Scientist: How does a nanobody get a grip on a surface where helices and strands put greasy, polar and charged side chains close together? Covering the greasy ones is favorable, but any polar group buried along with them needs a partner to replace its water. That is the problem at this site on an EthD domain-containing protein.

The target sequence is: MTVNATVLYPTEADATFDLDYYLKTHMPLVSKNWSKYGLKSWQVIQYQTAPDGSKPYNIGALLTWESADGLKNALAGEEAATVFGDVPNFSNKSPIFIAGDIVGTS

The starting nanobody is: QVQLVESGGGMVQPGGSLRLSCAASGFNFSKYIMSWVRRAPGKGPEWVSDIFYPVNIIWYADSVKGRFTISRDNAKNTLYLQMNSLKPEDTALYYCARYRYKNGEKYDHWGQGTQVTVSS

The predicted pose of the binder on its target:
């Protein structure tokens, strides 16, 4: 069963995020290191302000994996240190990382 | 030397609850994905749940979702499994396992297991 991992970077007064680096360097690094574990694709979202004026997250990444085992193997693998160690190069805030089974598509 | 010691098993009636513990030593516990795996009589190992590092992802087998809760206390080097609404099919030897994917193998260390028996 395919799974999603979602990475969210918060909107905070002192938060910085280098989107150009993220798209041109970090996400290709992620693909390079994790494709062997079944990472199929990623999407990066720059969020809009909600109608109530709130914006709890600024940037999100949606990662589609072939299986939960693939995601587990990637996070447990030696390459995870490289991927997570790159975060300070584009963000001064720790992301929220969530995951789940993709239980429906159109 | 890596050691994993499970405890908290026992006999319980259907619908009951148990909390399993796994005391970890000999490694940096907070830096590892940890798993619960169970083996029912006459069956092979069945994965139950993982709790991840460095991210806070928790995963459950379909058969235990909504009834079991995995947690960890990194200050105490202890892994937990809270088991609620227990059923006879949950009867098994429950193992704490250290997840380390290398060369196609998922687990590199196992505890001795703690027995859970669910019966009337």
């Amino acid at each position: 069963m395919t799974v999603n991992a979602t990475v969210l970077y918060p909107t905070e007064a002192d938060a910085t995020f280098d989107l150009d680096y993220y798209l041109k360097t970090h996400m290709p690094l992620v693909s390079k290191n994790w494709s062997k574990y079944g990472l199929k694709s990623w999407q990066v979202i720059q969020y809009q302000t909600a109608p109530d004026g709130s914006k709890p997250y600024n940037i999100g990444a949606l990662l589609t994996w072939e299986s939960a085992d693939g995601l587990k193997n990637a996070l447990a693998g030696e390459e995870a240190a490289t991927v997570f160690g790159d975060v300070p190069n584009f963000s001064n805030k720790s992301p929220i990382f969530i995951a789940g089974d993709i239980v429906g598509t159109s | 030397q890596v050691q994993l010691v499970e405890s908290g098993g026992g006999m319980v009636q259907p619908g009951g609850s148990l909390r399993l513990s796994c005391a970890a030593s000999g490694f940096n516990f907070s830096k590892y994905i940890m798993s619960w795996v169970r083996r029912a009589p006459g069956k092979g190992p069945e994965w139950v749940s993982d709790i991840f590092y460095p991210v806070n992802i928790i995963w459950y087998a379909d058969s235990v979702k909504g009834r079991f809760t995995i947690s960890r206390d990194n200050a105490k080097n202890t892994l937990y499994l809270q088991m609620n609404s227990l059923k006879p099919e949950d009867t098994a030897l429950y193992y704490c396992a250290r997840y380390r994917y290398k060369n196609g193998e998922k687990y590199d260390h196992w505890g001795q297991g703690t027995q859970v028996t669910v019966s009337s």

Colleague: All the structures and binding effects here are predictions from evaluating computer-modelled interfaces, not measurements. Numbering is sequential along each chain and follows no antibody scheme. Each variant is compared with the template, meaning the best design so far. At first that is the starting nanobody, which has no reliable placement on the target.

Scientist: What does F52Y, in the binder's CDR2, do?

Colleague: This variant ranks worse than the start. The substitution keeps the aromatic ring and adds a hydroxyl, but neither design is placed with confidence, so there are no contacts to explain the difference.

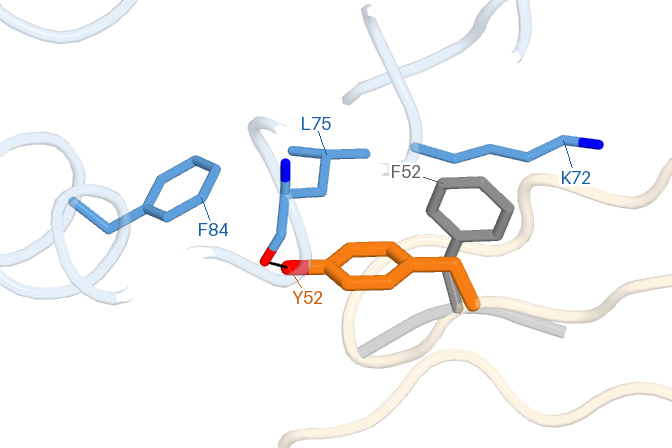
F52Y with target K72, L75 and F84, showing the old side chain in gray, the new one in orange and target residues in blue. In every panel, a dashed line is a polar contact in that particular model; the text goes by what most predictions agree on, which may be fewer bonds.

Scientist: And F52E at the same position?

Colleague: It is also predicted to bind worse, so the template keeps F52. Glutamate replaces a hydrophobic ring with a negative charge, though with both poses uncertain, the cause remains open.

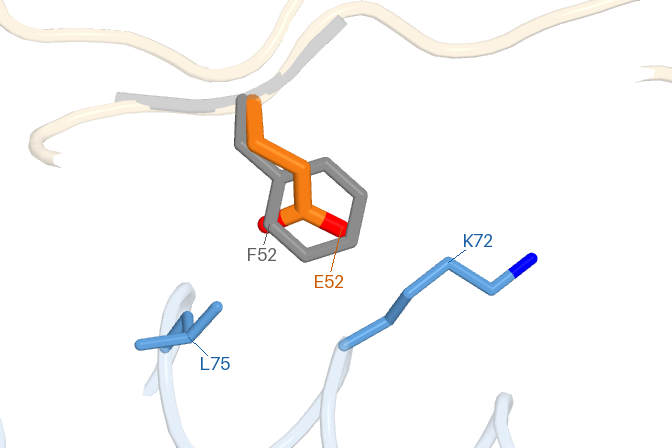
F52E with target residues K72 and L75.

Scientist: What about V55W, further along CDR2?

Colleague: That ranks better and becomes the template. With valine the nanobody has no settled position, whereas W55 lies against target F84, in a helix, and F97, in a strand. The broad indole ring plausibly reaches an aromatic patch that valine is too small to cover, helping to anchor the binder.

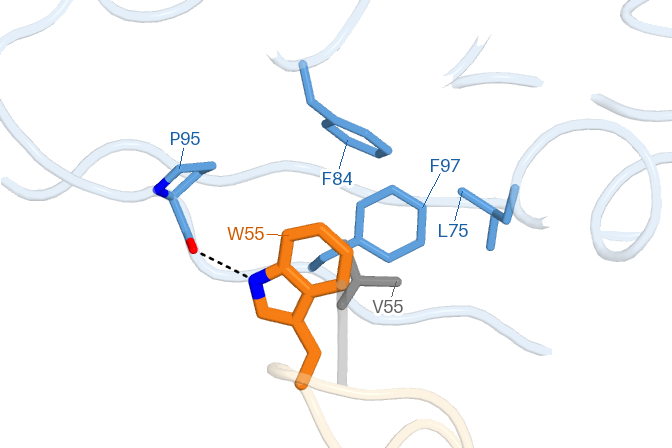
V55W with target residues L75, F84, P95 and F97.

Scientist: In the binder's CDR3, how does Y101H fare?

Colleague: Worse than the new template. Y101 rests against target Y37 and N73, and with histidine the pose becomes uncertain. The smaller, more polar ring may cover that helical surface less well.

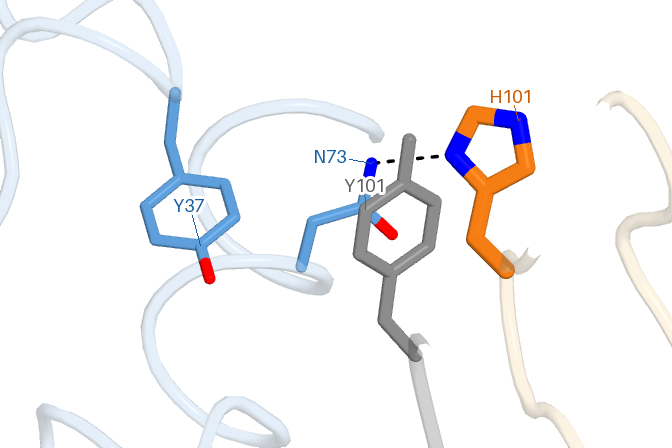
Y101H with target residues Y37 and N73.

Scientist: Back at binder position 55, what happens with W55E?

Colleague: The variant is predicted to bind worse. It gives up the ring that meets target F84 and F97, and no dependable pose remains. Phenylalanines offer a carboxylate little in return for its lost water, so both glutamate and valine point toward a need for a large hydrophobic surface here.

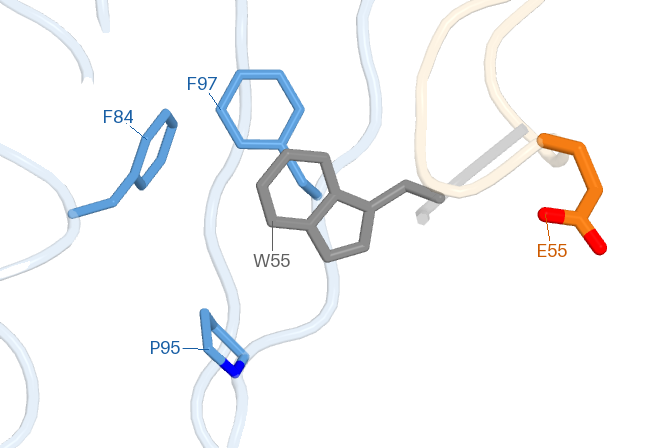
W55E laid onto the template's pose, with target F84, P95 and F97.

Scientist: What does Y99K do in CDR3?

Colleague: It ranks far worse. In the template, Y99 sits against target K72 and A76 and forms a hydrogen bond with N73, while the lysine variant cannot be placed reliably. Losing that combination is a likely cause, and a positive charge near target K72 may add to the cost.

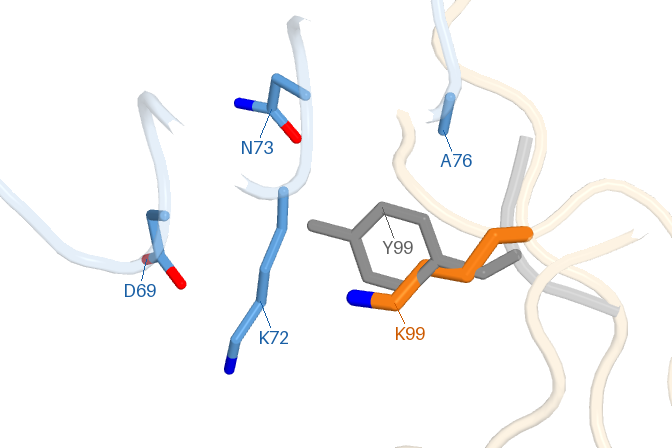
Y99K superimposed on the template's pose, with target D69, K72, N73 and A76.

Scientist: And a neutral side chain there, Y99Q?

Colleague: That too is predicted to bind far worse, and its pose is unresolved. Charge alone therefore cannot be the whole problem. Glutamine can form hydrogen bonds, but it probably lacks the reach and flat surface that let tyrosine engage target K72, N73 and A76 together.

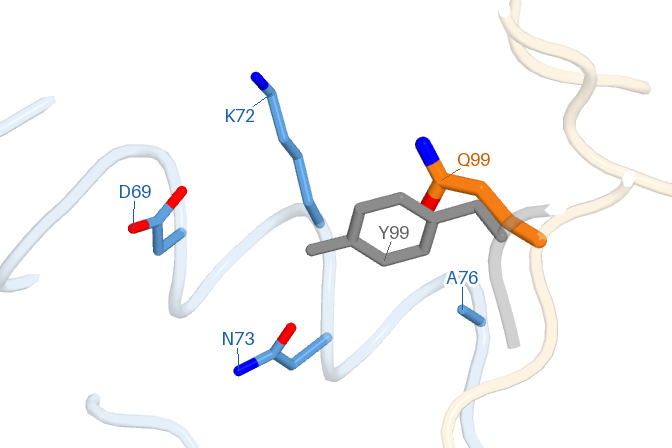
Y99Q with target residues D69, K72, N73 and A76.

Scientist: How about a negative charge, Y99E?

Colleague: Again the variant ranks far worse. Glutamate could in principle pair with target K72, but no convincing arrangement emerges. An opposite charge nearby apparently does not make up for the tyrosine's packing and hydrogen bond.

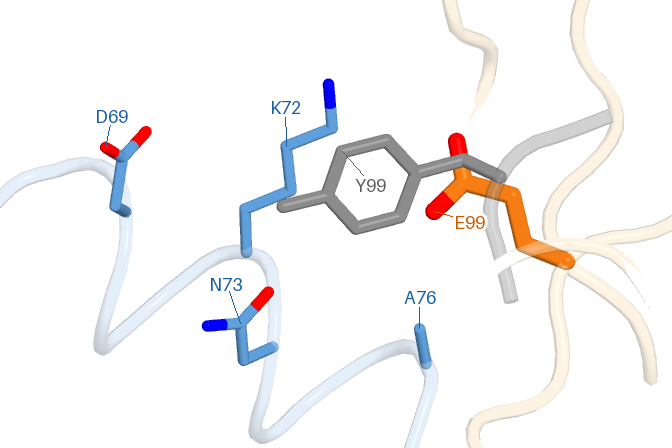
Y99E with target residues D69, K72, N73 and A76.

Scientist: Elsewhere in CDR3, what is the result of K106W?

Colleague: Predicted binding is far worse. Binder K106 forms a salt bridge with target D69, and the tryptophan variant has no well-defined pose. A bulky neutral ring cannot replace that charge pairing, which suggests that tryptophan's value at position 55 depends on the surface it faces.

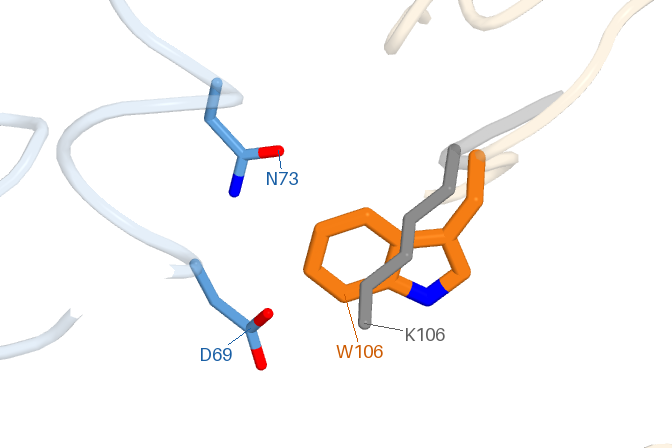
K106W with target residues D69 and N73.

Scientist: What about Y101R?

Colleague: It ranks far worse than the template. The tyrosine's contacts with target Y37 and N73 give way to an uncertain placement. Arginine has a flat tip, but it is charged and flexible. Taken with histidine, it suggests that this position prefers a sizeable, neutral aromatic ring.

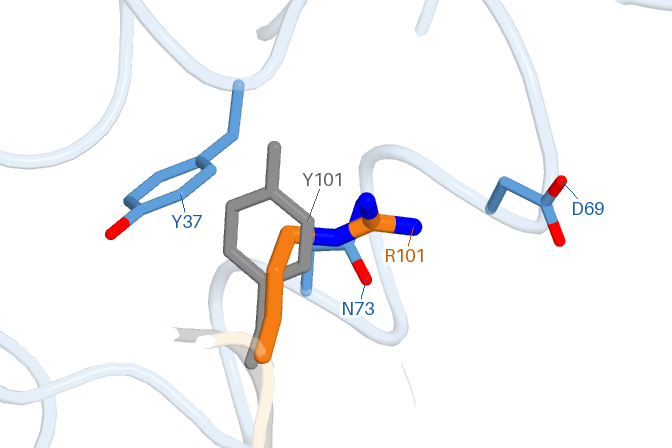
Y101R laid onto the template's pose, with target Y37, D69 and N73.

Scientist: How does Y99F compare?

Colleague: It is predicted to bind far worse, and it loses the defined pose. This substitution removes only the hydroxyl, leaving a ring that could still meet target K72 and A76. The hydroxyl therefore seems to matter greatly, most likely through the hydrogen bond to target N73.

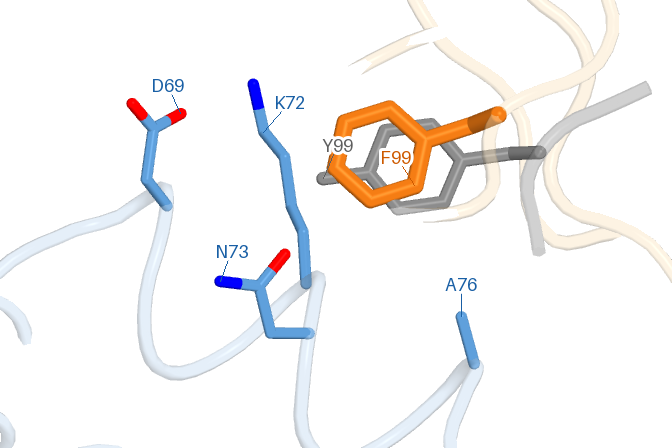
Y99F with target residues D69, K72, N73 and A76.

Scientist: And Y99H?

Colleague: Far worse as well, with no trustworthy placement. Histidine offers both a ring and hydrogen-bonding atoms, but those atoms lie closer to the backbone than tyrosine's hydroxyl. All these replacements fit the idea that position 99 must cover target K72 and A76 while holding a polar group at just the distance for N73.

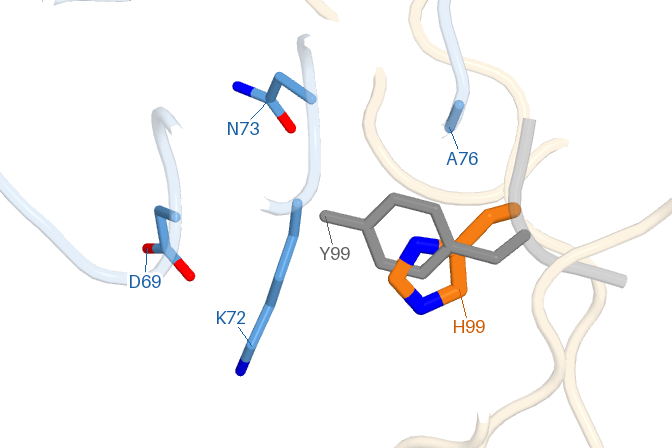
Y99H with target residues D69, K72, N73 and A76.

Scientist: Returning to CDR2, what does D50F do?

Colleague: This variant ranks worse. Binder D50 touches target K72 and forms a salt bridge with it, whereas phenylalanine leaves the pose in doubt. A ring could lie along the lysine's carbon chain, but it cannot supply a countercharge, which is probably what is missed.

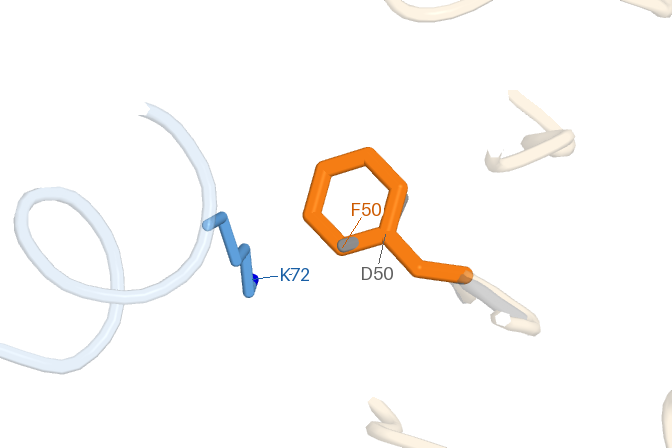
D50F superimposed on the template's pose, with target K72.

Scientist: What happens with I33M, in CDR1?

Colleague: It is predicted to bind far better, and M33 joins W55 in the template. I33 contacts target L75 and A76, while M33 contacts K72 and L75. Methionine is unbranched, longer and more flexible, so it may fit more closely along this helix. Binder W59 also loses its contact with target A68, however, so the contacts alone do not explain the size of the gain.

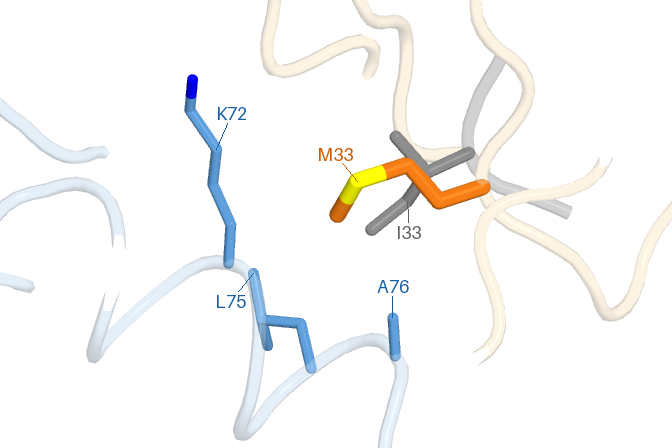
I33M with target residues K72, L75 and A76.

Scientist: On that template, how does D50R fare?

Colleague: It ranks far worse. The salt bridge from D50 to target K72 is no longer possible, and the binder has no clear placement. Arginine would put a positive charge beside another, so repulsion is plausible. Along with the phenylalanine variant, this argues for an acid at position 50.

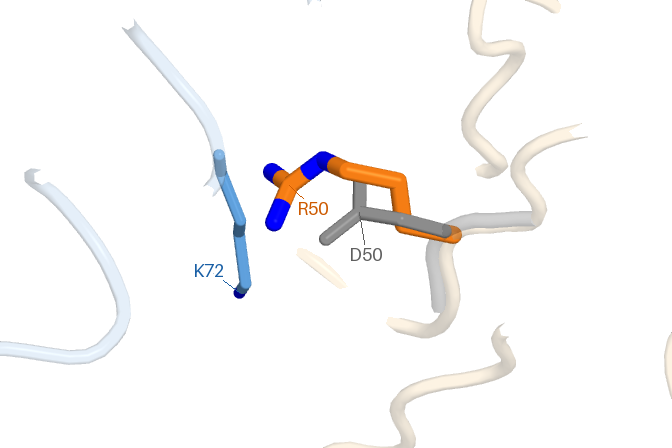
D50R laid onto the template's pose, with target K72.

Scientist: And F52Y, now with M33 and W55 present?

Colleague: Here it ranks better and is carried forward. Both phenylalanine and tyrosine lie against target L75, so the contacts do not reveal what the hydroxyl adds. The same substitution ranks worse in the starting nanobody, which suggests that its effect depends on the surrounding interface. Whether M33, W55 or both make the difference is unresolved.

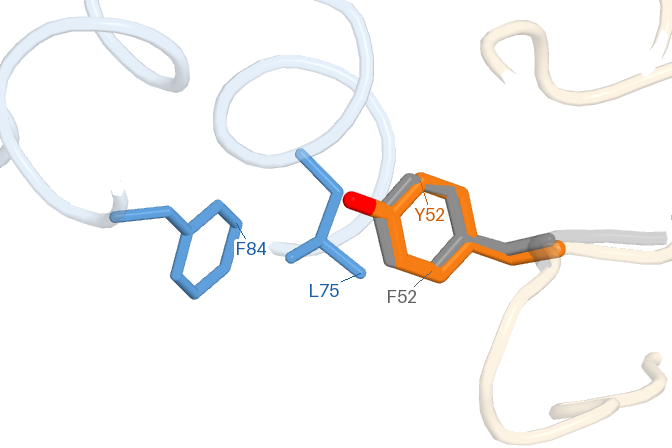
F52Y with target residues L75 and F84.

Scientist: Which design comes out best overall?

Colleague: The one combining I33M, F52Y and V55W. It is predicted to bind far better than the start, and its interface is modelled with confidence.

Its sequence is: QVQLVESGGGMVQPGGSLRLSCAASGFNFSKYMMSWVRRAPGKGPEWVSDIYYPWNIIWYADSVKGRFTISRDNAKNTLYLQMNSLKPEDTALYYCARYRYKNGEKYDHWGQGTQVTVSS

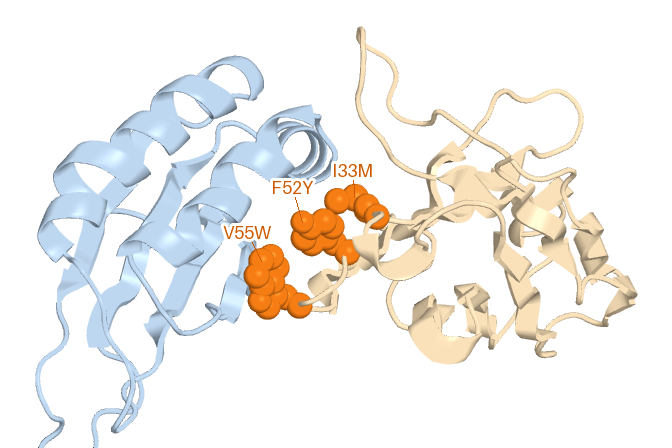
The whole final complex, with the target in pale blue, the binder in pale orange and the side chains that differ from the start as orange spheres.

Scientist: So what does this target want from a binder?

Colleague: The predictions favor hydrophobic cover in two areas. One is around target F84 and F97, which suits a large aromatic side chain at binder position 55. In the best design, W55 contacts both, touches target P95 and I96, and forms a hydrogen bond with the P95 backbone, while binder I57 also meets F97. The other is the helical face carrying target K72 and L75. A flexible methionine at binder position 33 spans both residues, with Y52 against L75 and W59 against K72. Tyrosine at 52 is favored only in the background containing M33 and W55.

They also favor closely matched polar partners: an acid at binder position 50 for target K72, and a base at 106 for target D69. Binder position 99 calls for tyrosine, hydroxyl included, to cover target K72 and A76 and bond with N73. Tyrosine is also preferred at binder position 101, where it lies against target Y37 and N73 and its backbone forms a hydrogen bond with that of A76.

The changes to avoid, on these predictions, are a small or acidic side chain at 55, a smaller or charged one at 101, even a close relative of tyrosine at 99, and any trade of either salt bridge for aromatic bulk or, at 50, for a positive charge.